The target is a mycofactocin system transcriptional regulator from Micrococcales: MSAPYAIGTRRGRAPSTTRAELARIGLDLFIARGFDAVTVEDVAAAAGIGRRTFFRYFPSKNDLAWGDFGALLDEFRARLAAAPDDQPMIEAIRDAVHRFNDVPADERDRHRHRMQILLGTPGLVAHSTVRYAAWRAVIADFVARRRGVPAHEALPQAVAWACLGISLSAYEQWLMAPEADLLAVIDAAFRGLREVFSDVAWDGGPRR

The starting design is a 67-residue minibinder: SLTRRERILLFFLEGFKGLFSPNPDEVYEDFKKQLPEFFKDADPEERELIRKQFKAFKALYNFLRNR

Predicted structure:
Amino acid sequence: MSAPYAIGTRRGRAPSTTRAELARIGLDLFIARGFDAVTVEDVAAAAGIGRRTFFRYFPSKNDLAWGDFGALLDEFRARLAAAPDDQPMIEAIRDAVHRFNDVPADERDRHRHRMQILLGTPGLVAHSTVRYAAWRAVIADFVARRRGVPAHEALPQAVAWACLGISLSAYEQWLMAPEADLLAVIDAAFRGLREVFSDVAWDGGPRR
Amino acid sequence: SLTRRERILLFFLEGFKGLFSPNPDEVYEDFKKQLPEFFKDADPEERELIRKQFKAFKALYNFLRNR
Repeated sequence: MSAPYAIGTRRGRAPSTTRAELARIGLDLFIARGFDAVTVEDVAAAAGIGRRTFFRYFPSKNDLAWGDFGALLDEFRARLAAAPDDQPMIEAIRDAVHRFNDVPADERDRHRHRMQILLGTPGLVAHSTVRYAAWRAVIADFVARRRGVPAHEALPQAVAWACLGISLSAYEQWLMAPEADLLAVIDAAFRGLREVFSDVAWDGGPRR
Repeated sequence: SLTRRERILLFFLEGFKGLFSPNPDEVYEDFKKQLPEFFKDADPEERELIRKQFKAFKALYNFLRNR
């Protein structure tokens, strides 16, 4: 287990109003003490804010563990929306998934601990389905636009689920092997799916 | 405890992950054996969720198998 470390800035003044700073403080406490042992009050106190102000930023401790997932999702959506029309669909998706999971070197240990908490805490695993659905929807919407089909159809959904399954399996493998390269694991799995992303024979028929 | 919707989505998540194992035919057949349990007490919205996700699951399985 990594040693605890100081937050590095003055408490209560400098980033007391940002969602990202509150999320970082909360995550550091979860890492140091364990998710279940940390209360909303503990996080609020460490951030120099009141309980009411905490809830203005995050509805729950569970939401805090995800950090600013909304901002990451917005960036993910924007990257796919900006993909050139002549870029192959599979290349655009692969690039966006890689960028979504490409954590700066100085943040990798914290991200590893975040994923240990998110994937290893039963209550958080159960509540992750909303965020996974939102993540899948970004991919499904992109596939739907490129193929001219509704996003709820089997093809957009199958591609989106495949990307999620690959990403989570890669994280599980990465958490078990400290020296593994997360992005290399993801890329290897994408090579196994090349035909699924680039050329699809639909056998289910039209939407009902 | 888990809601029924959460259990359904987690079941599909494990199934989709398993299709990338060395033995996707086994995963697909085992998945189909377990699927009726989720229909057992499902309301109409849950039944529709299961149908939509299984259609996607089957489509992915077929694509992988035709490799």

The site is mostly helical, comprising target residues between V125 and R136, H152 and E172, and E195 and F197. The binder meets it mainly with helices 1 and 3. Below, residues numbered up to 67 are the binder's, and higher numbers are the target's. All structures and binding effects here are model predictions, not experimental findings. Each mutant is built on and compared with the baseline, the best design so far.

## Position 67

What does R67Q do at the binder's C-terminus?

It is predicted to destabilize the complex. R67 lies against the target's E195 and forms a salt bridge with it, whereas neutral glutamine rests on V196. Losing the charge pair probably explains the cost, and the starting design remains the baseline.

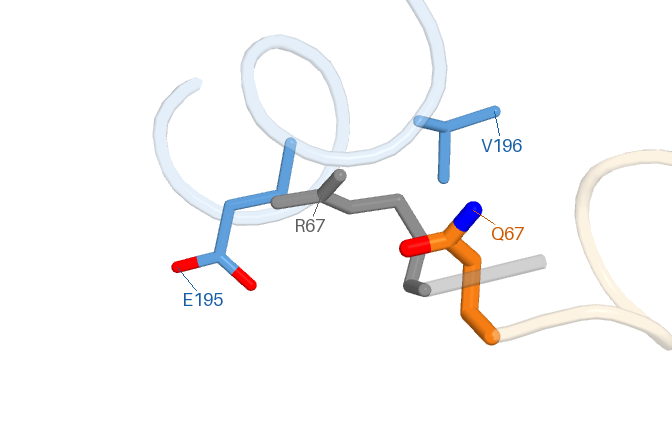
R67Q beside target E195 and V196, with the old side chain gray, the new one orange and target residues blue. Only one of the repeated predictions is pictured each time, with dashes for its possible hydrogen bonds; the description keeps to bonds found in a majority of the models.

## Positions 6, 13 and 67

How does E6W/L13G/R67Y fare?

This mutant is a much poorer predicted binder, with no reliable placement on the target. Glycine removes a helix 1 side chain that touched Y132, W161, L164 and L168, and it favors helices less. Tyrosine cannot keep the E195 salt bridge, and tryptophan adds bulk where E6 only grazed the target. Any of these could contribute.

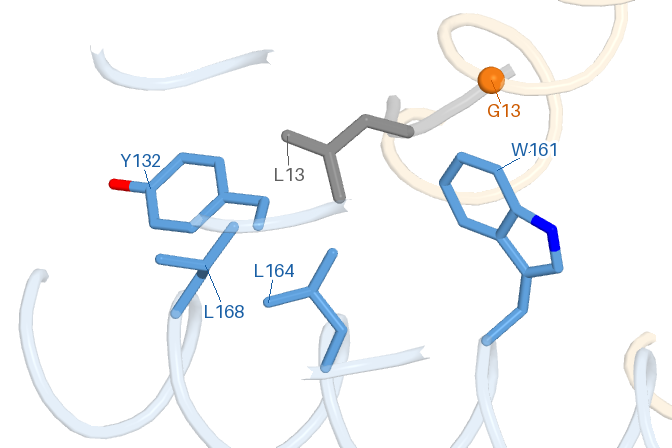
L13G with target Y132, W161, L164 and L168.

## Position 16

What follows from F16L in helix 1?

The replacement is predicted to destabilize the complex severely, leaving no dependable binding arrangement. F16 lies against the target's W161. Leucine is also hydrophobic, so the result suggests that the size or flat face of the ring matters.

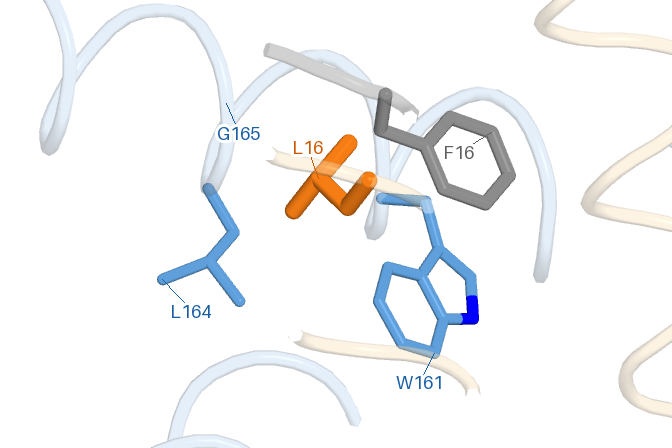
F16L with target W161, L164 and G165.

## Position 9

What about L9D, earlier in helix 1?

It gives a better predicted binder and becomes the baseline. L9 touched T129 and W161; aspartate keeps only T129, while the binder's K17 gains contact with L168. A short, charged side chain may suit the polar threonine's surroundings, but the contacts do not clearly explain the gain.

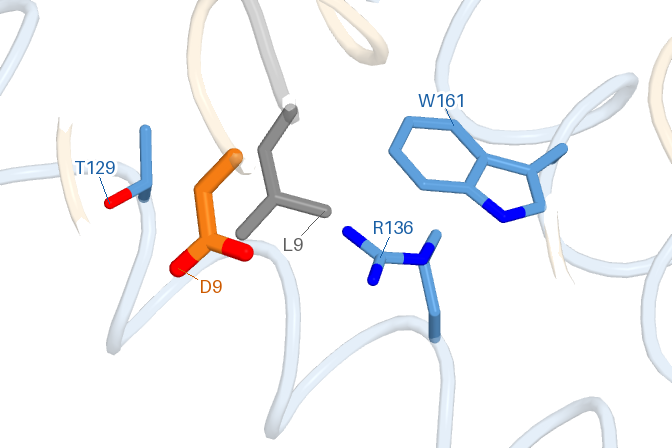
L9D with target T129, R136 and W161.

## Position 16 again

How does F16W compare?

Predicted binding is essentially unchanged, so F16 stays. Tryptophan keeps W161 and also reaches A158 and A162, but in helix 3, A56 loses Q157, L60 loses A162 and F63 loses F197. The larger ring appears to trade contacts with its neighbors.

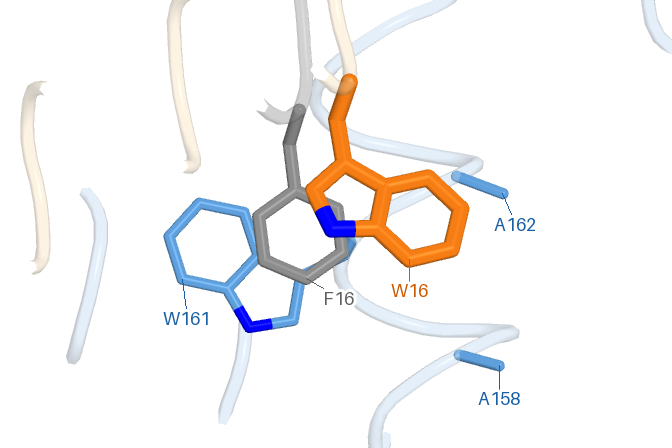
F16W with target A158, W161 and A162.

## Position 13

What is the effect of L13I in the middle of helix 1?

It is predicted to stabilize the complex, and joins L9D in the baseline. Isoleucine keeps Y132 and W161, exchanging L164 and L168 for T129. The backbone of F20 gains a hydrogen bond to S169, while Q53 loses one to W161. Branching closer to the backbone may let the helix settle differently.

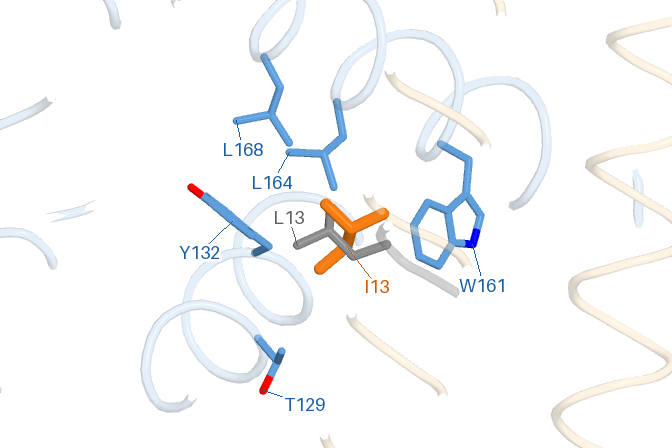
L13I with target T129, Y132, W161, L164 and L168.

## Position 12

What happens with F12Y, also in helix 1?

The mutant is a poorer predicted binder and is dropped. Both rings lie against W161, so the contacts do not account for the difference. The added hydroxyl may be costly to bury.

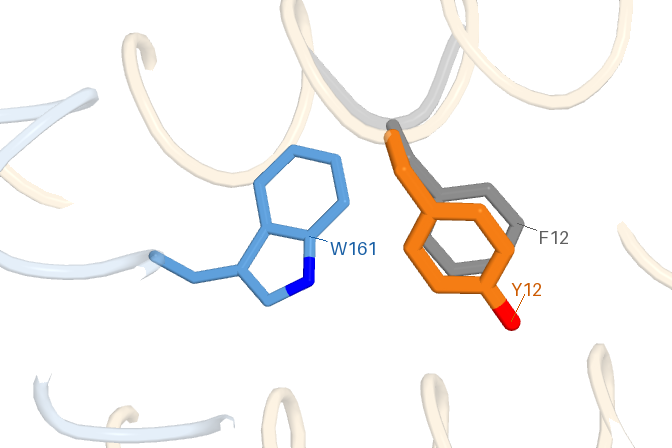
F12Y with target W161.

## Position 52

What does K52R do in helix 3?

It is predicted to leave the complex about as stable, and is not kept. Lysine only brushes H152, whereas arginine sits against it. Closer contact with the same positive charge seems to add little.

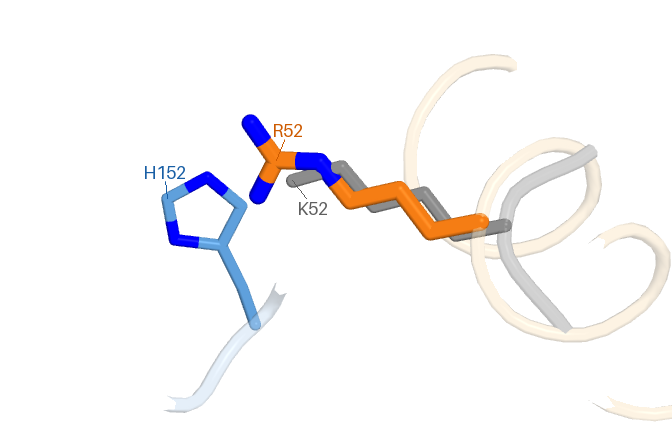
K52R with target H152.

## Position 17

How does helix 1 respond to K17F?

A large destabilization of the complex is predicted, so K17 stays. Lysine lies along L168 and S169 and forms a salt bridge with E172; phenylalanine keeps only S169. F20 also loses G165 and its hydrogen bond to S169, and I13 loses T129. A rigid, uncharged ring seems ill suited to a spot that ends in an acidic residue.

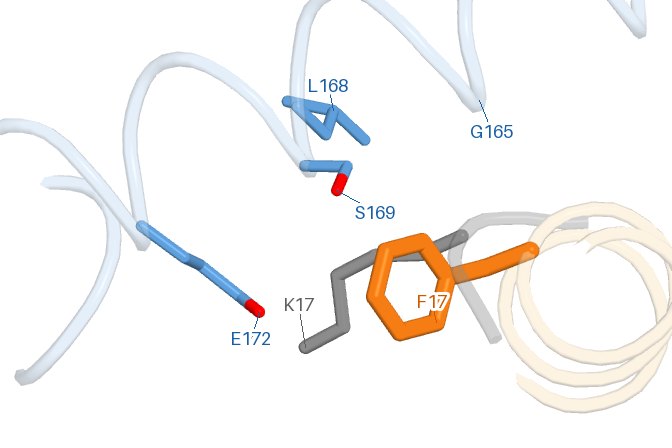
K17F with target G165, L168, S169 and E172.

## Positions 6, 9 and 10

What comes of E6M/D9S/L10N along helix 1?

The result is a far poorer predicted binder. M6 makes only glancing contact, as E6 did, and S9 keeps T129. L10 rested on V125 and T129, which asparagine hardly reaches. L2 also loses A126, and the F20 hydrogen bond disappears. Reduced hydrophobic contact is a plausible cause, though no single replacement can be blamed.

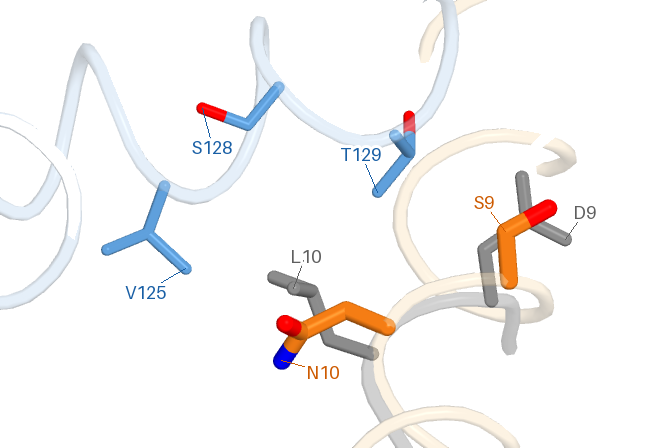
L10N and D9S with target V125, S128 and T129.

## Position 13 again

Where does I13E leave the design?

It is neither a better nor a poorer predicted binder, and I13 stays. Glutamate gives up T129 but still touches Y132 and W161, while K17 draws against E172. Its methylene groups may supply enough contact with the target's rings despite the charged tip.

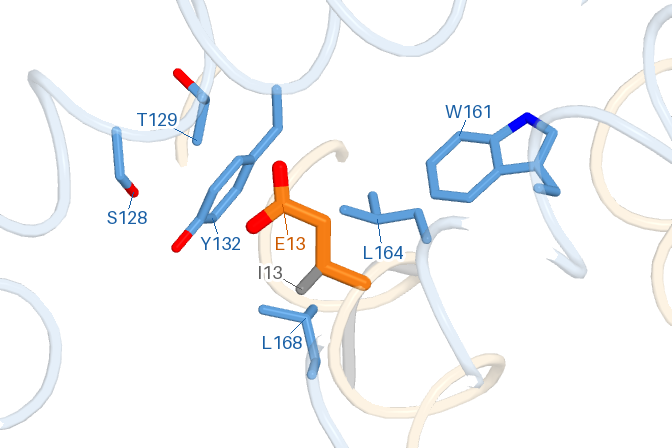
I13E with target S128, T129, Y132, W161, L164 and L168.

## Back to position 16

What does F16I bring?

It is predicted to destabilize the complex and is set aside. Isoleucine still touches W161, but along the helix I13 exchanges T129 for L164, K17 loses S169 and F20 loses G165. Together with the leucine and tryptophan results, this suggests that an aromatic ring seats helix 1 best.

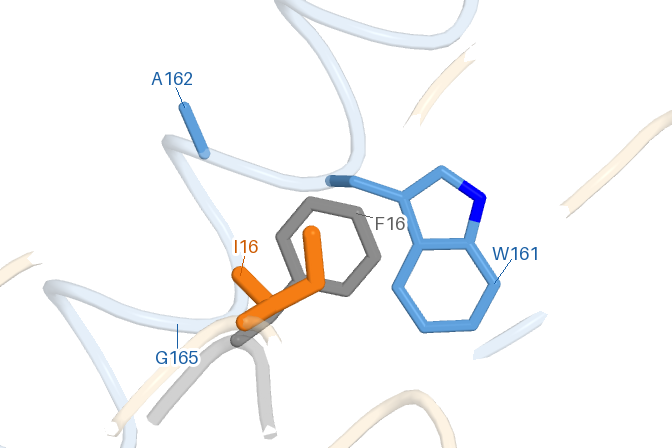
F16I with target W161, A162 and G165.

## Positions 13, 16 and 53

How does I13V/F16Q/Q53R perform?

It is a much poorer predicted binder, for which no trustworthy complex emerges. All three original side chains touched W161. Losing the F16 ring fits the earlier pattern, but the shorter valine and the newly charged arginine could also contribute.

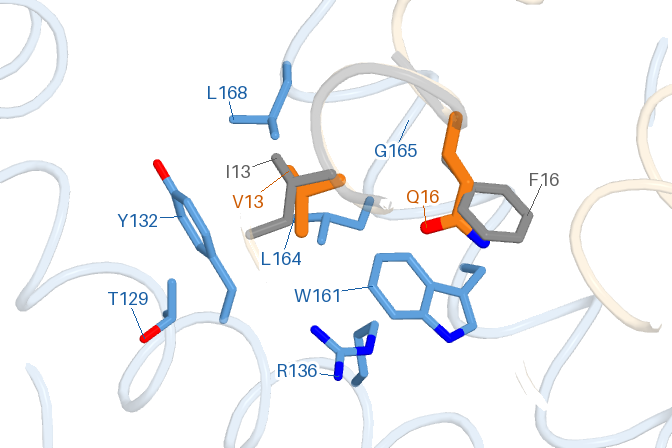
I13V and F16Q laid onto the baseline's pose, with target T129, Y132, R136, W161, L164, G165 and L168.

## Position 13 revisited

And what about I13Q?

Predicted stability stays about level, and the baseline stands. Like glutamate, glutamine keeps Y132 and W161 and loses T129. This position appears to accept a polar tip, charged or not, on a side chain that reaches those rings.

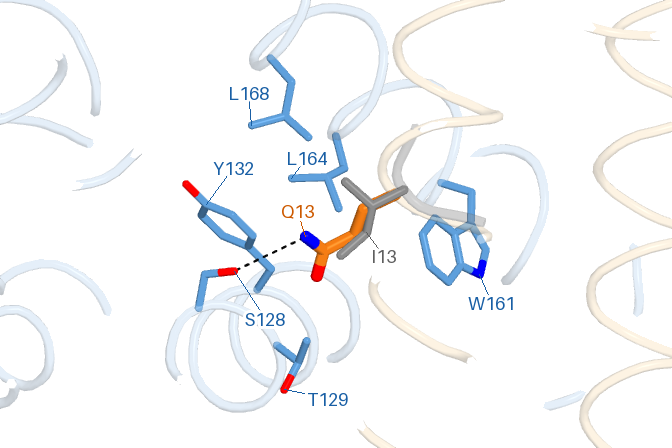
I13Q with target S128, T129, Y132, W161, L164 and L168.

## Positions 20, 52 and 59

What does F20L/K52I/A59L do across helices 1 and 3?

The combination is predicted to stabilize the complex and becomes the baseline. L20 keeps A162, G165 and I166, though the hydrogen bond to S169 goes. I52 rests on H152 and Q157, where lysine made little contact. A59 only grazed W202, whereas L59 meets A154, L155 and A158. Fuller hydrophobic contact from helix 3 may explain the gain, but none of these replacements is tested alone.

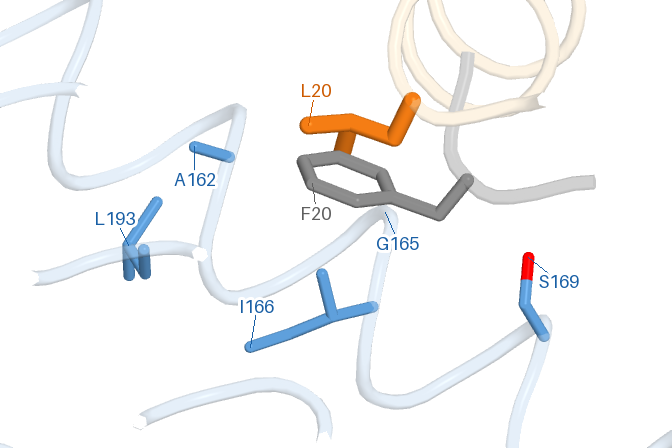
F20L with target A162, G165, I166, S169 and L193.

## The overall best design

Carrying L9D/L13I/F20L/K52I/A59L, this design has a confidently modelled interface and is a far better predicted binder than the start: SLTRRERIDLFFIEGFKGLLSPNPDEVYEDFKKQLPEFFKDADPEERELIRIQFKAFKLLYNFLRNR

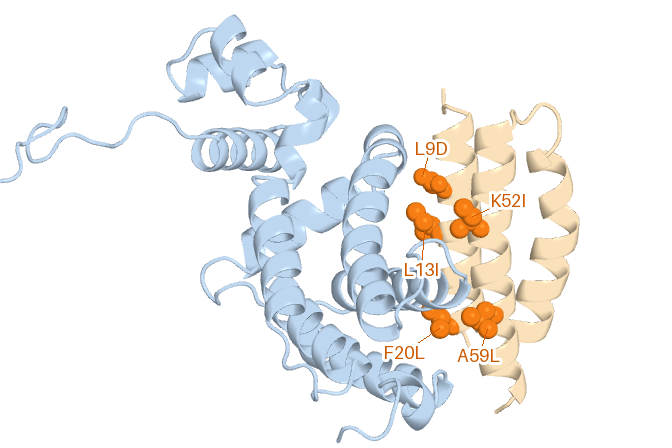
The final complex, with the target pale blue, the binder pale orange and side chains that differ from the start as orange spheres.

## What this target wants

The predictions favor a binder built around the target's W161, which F12, I13, F16 and Q53 all touch. They favor phenylalanine over tyrosine at 12, and an aromatic ring at 16, either phenylalanine or tryptophan. Position 13 does better with isoleucine than leucine, and accepts glutamate or glutamine about equally well. Aspartate is preferred to leucine at 9, beside T129.

Positive side chains are favored at 17 and 67, opposite the target's E172 and E195. The best design also places aliphatic side chains at 20, 52 and 59, supported only as a set, while L60, F63 and L64 cover A162, V196 and F197.

The predictions argue against removing either salt bridge or giving up the ring at 16. Less certainly, since these changes occur only in combinations, they discourage glycine at 13 and asparagine at 10.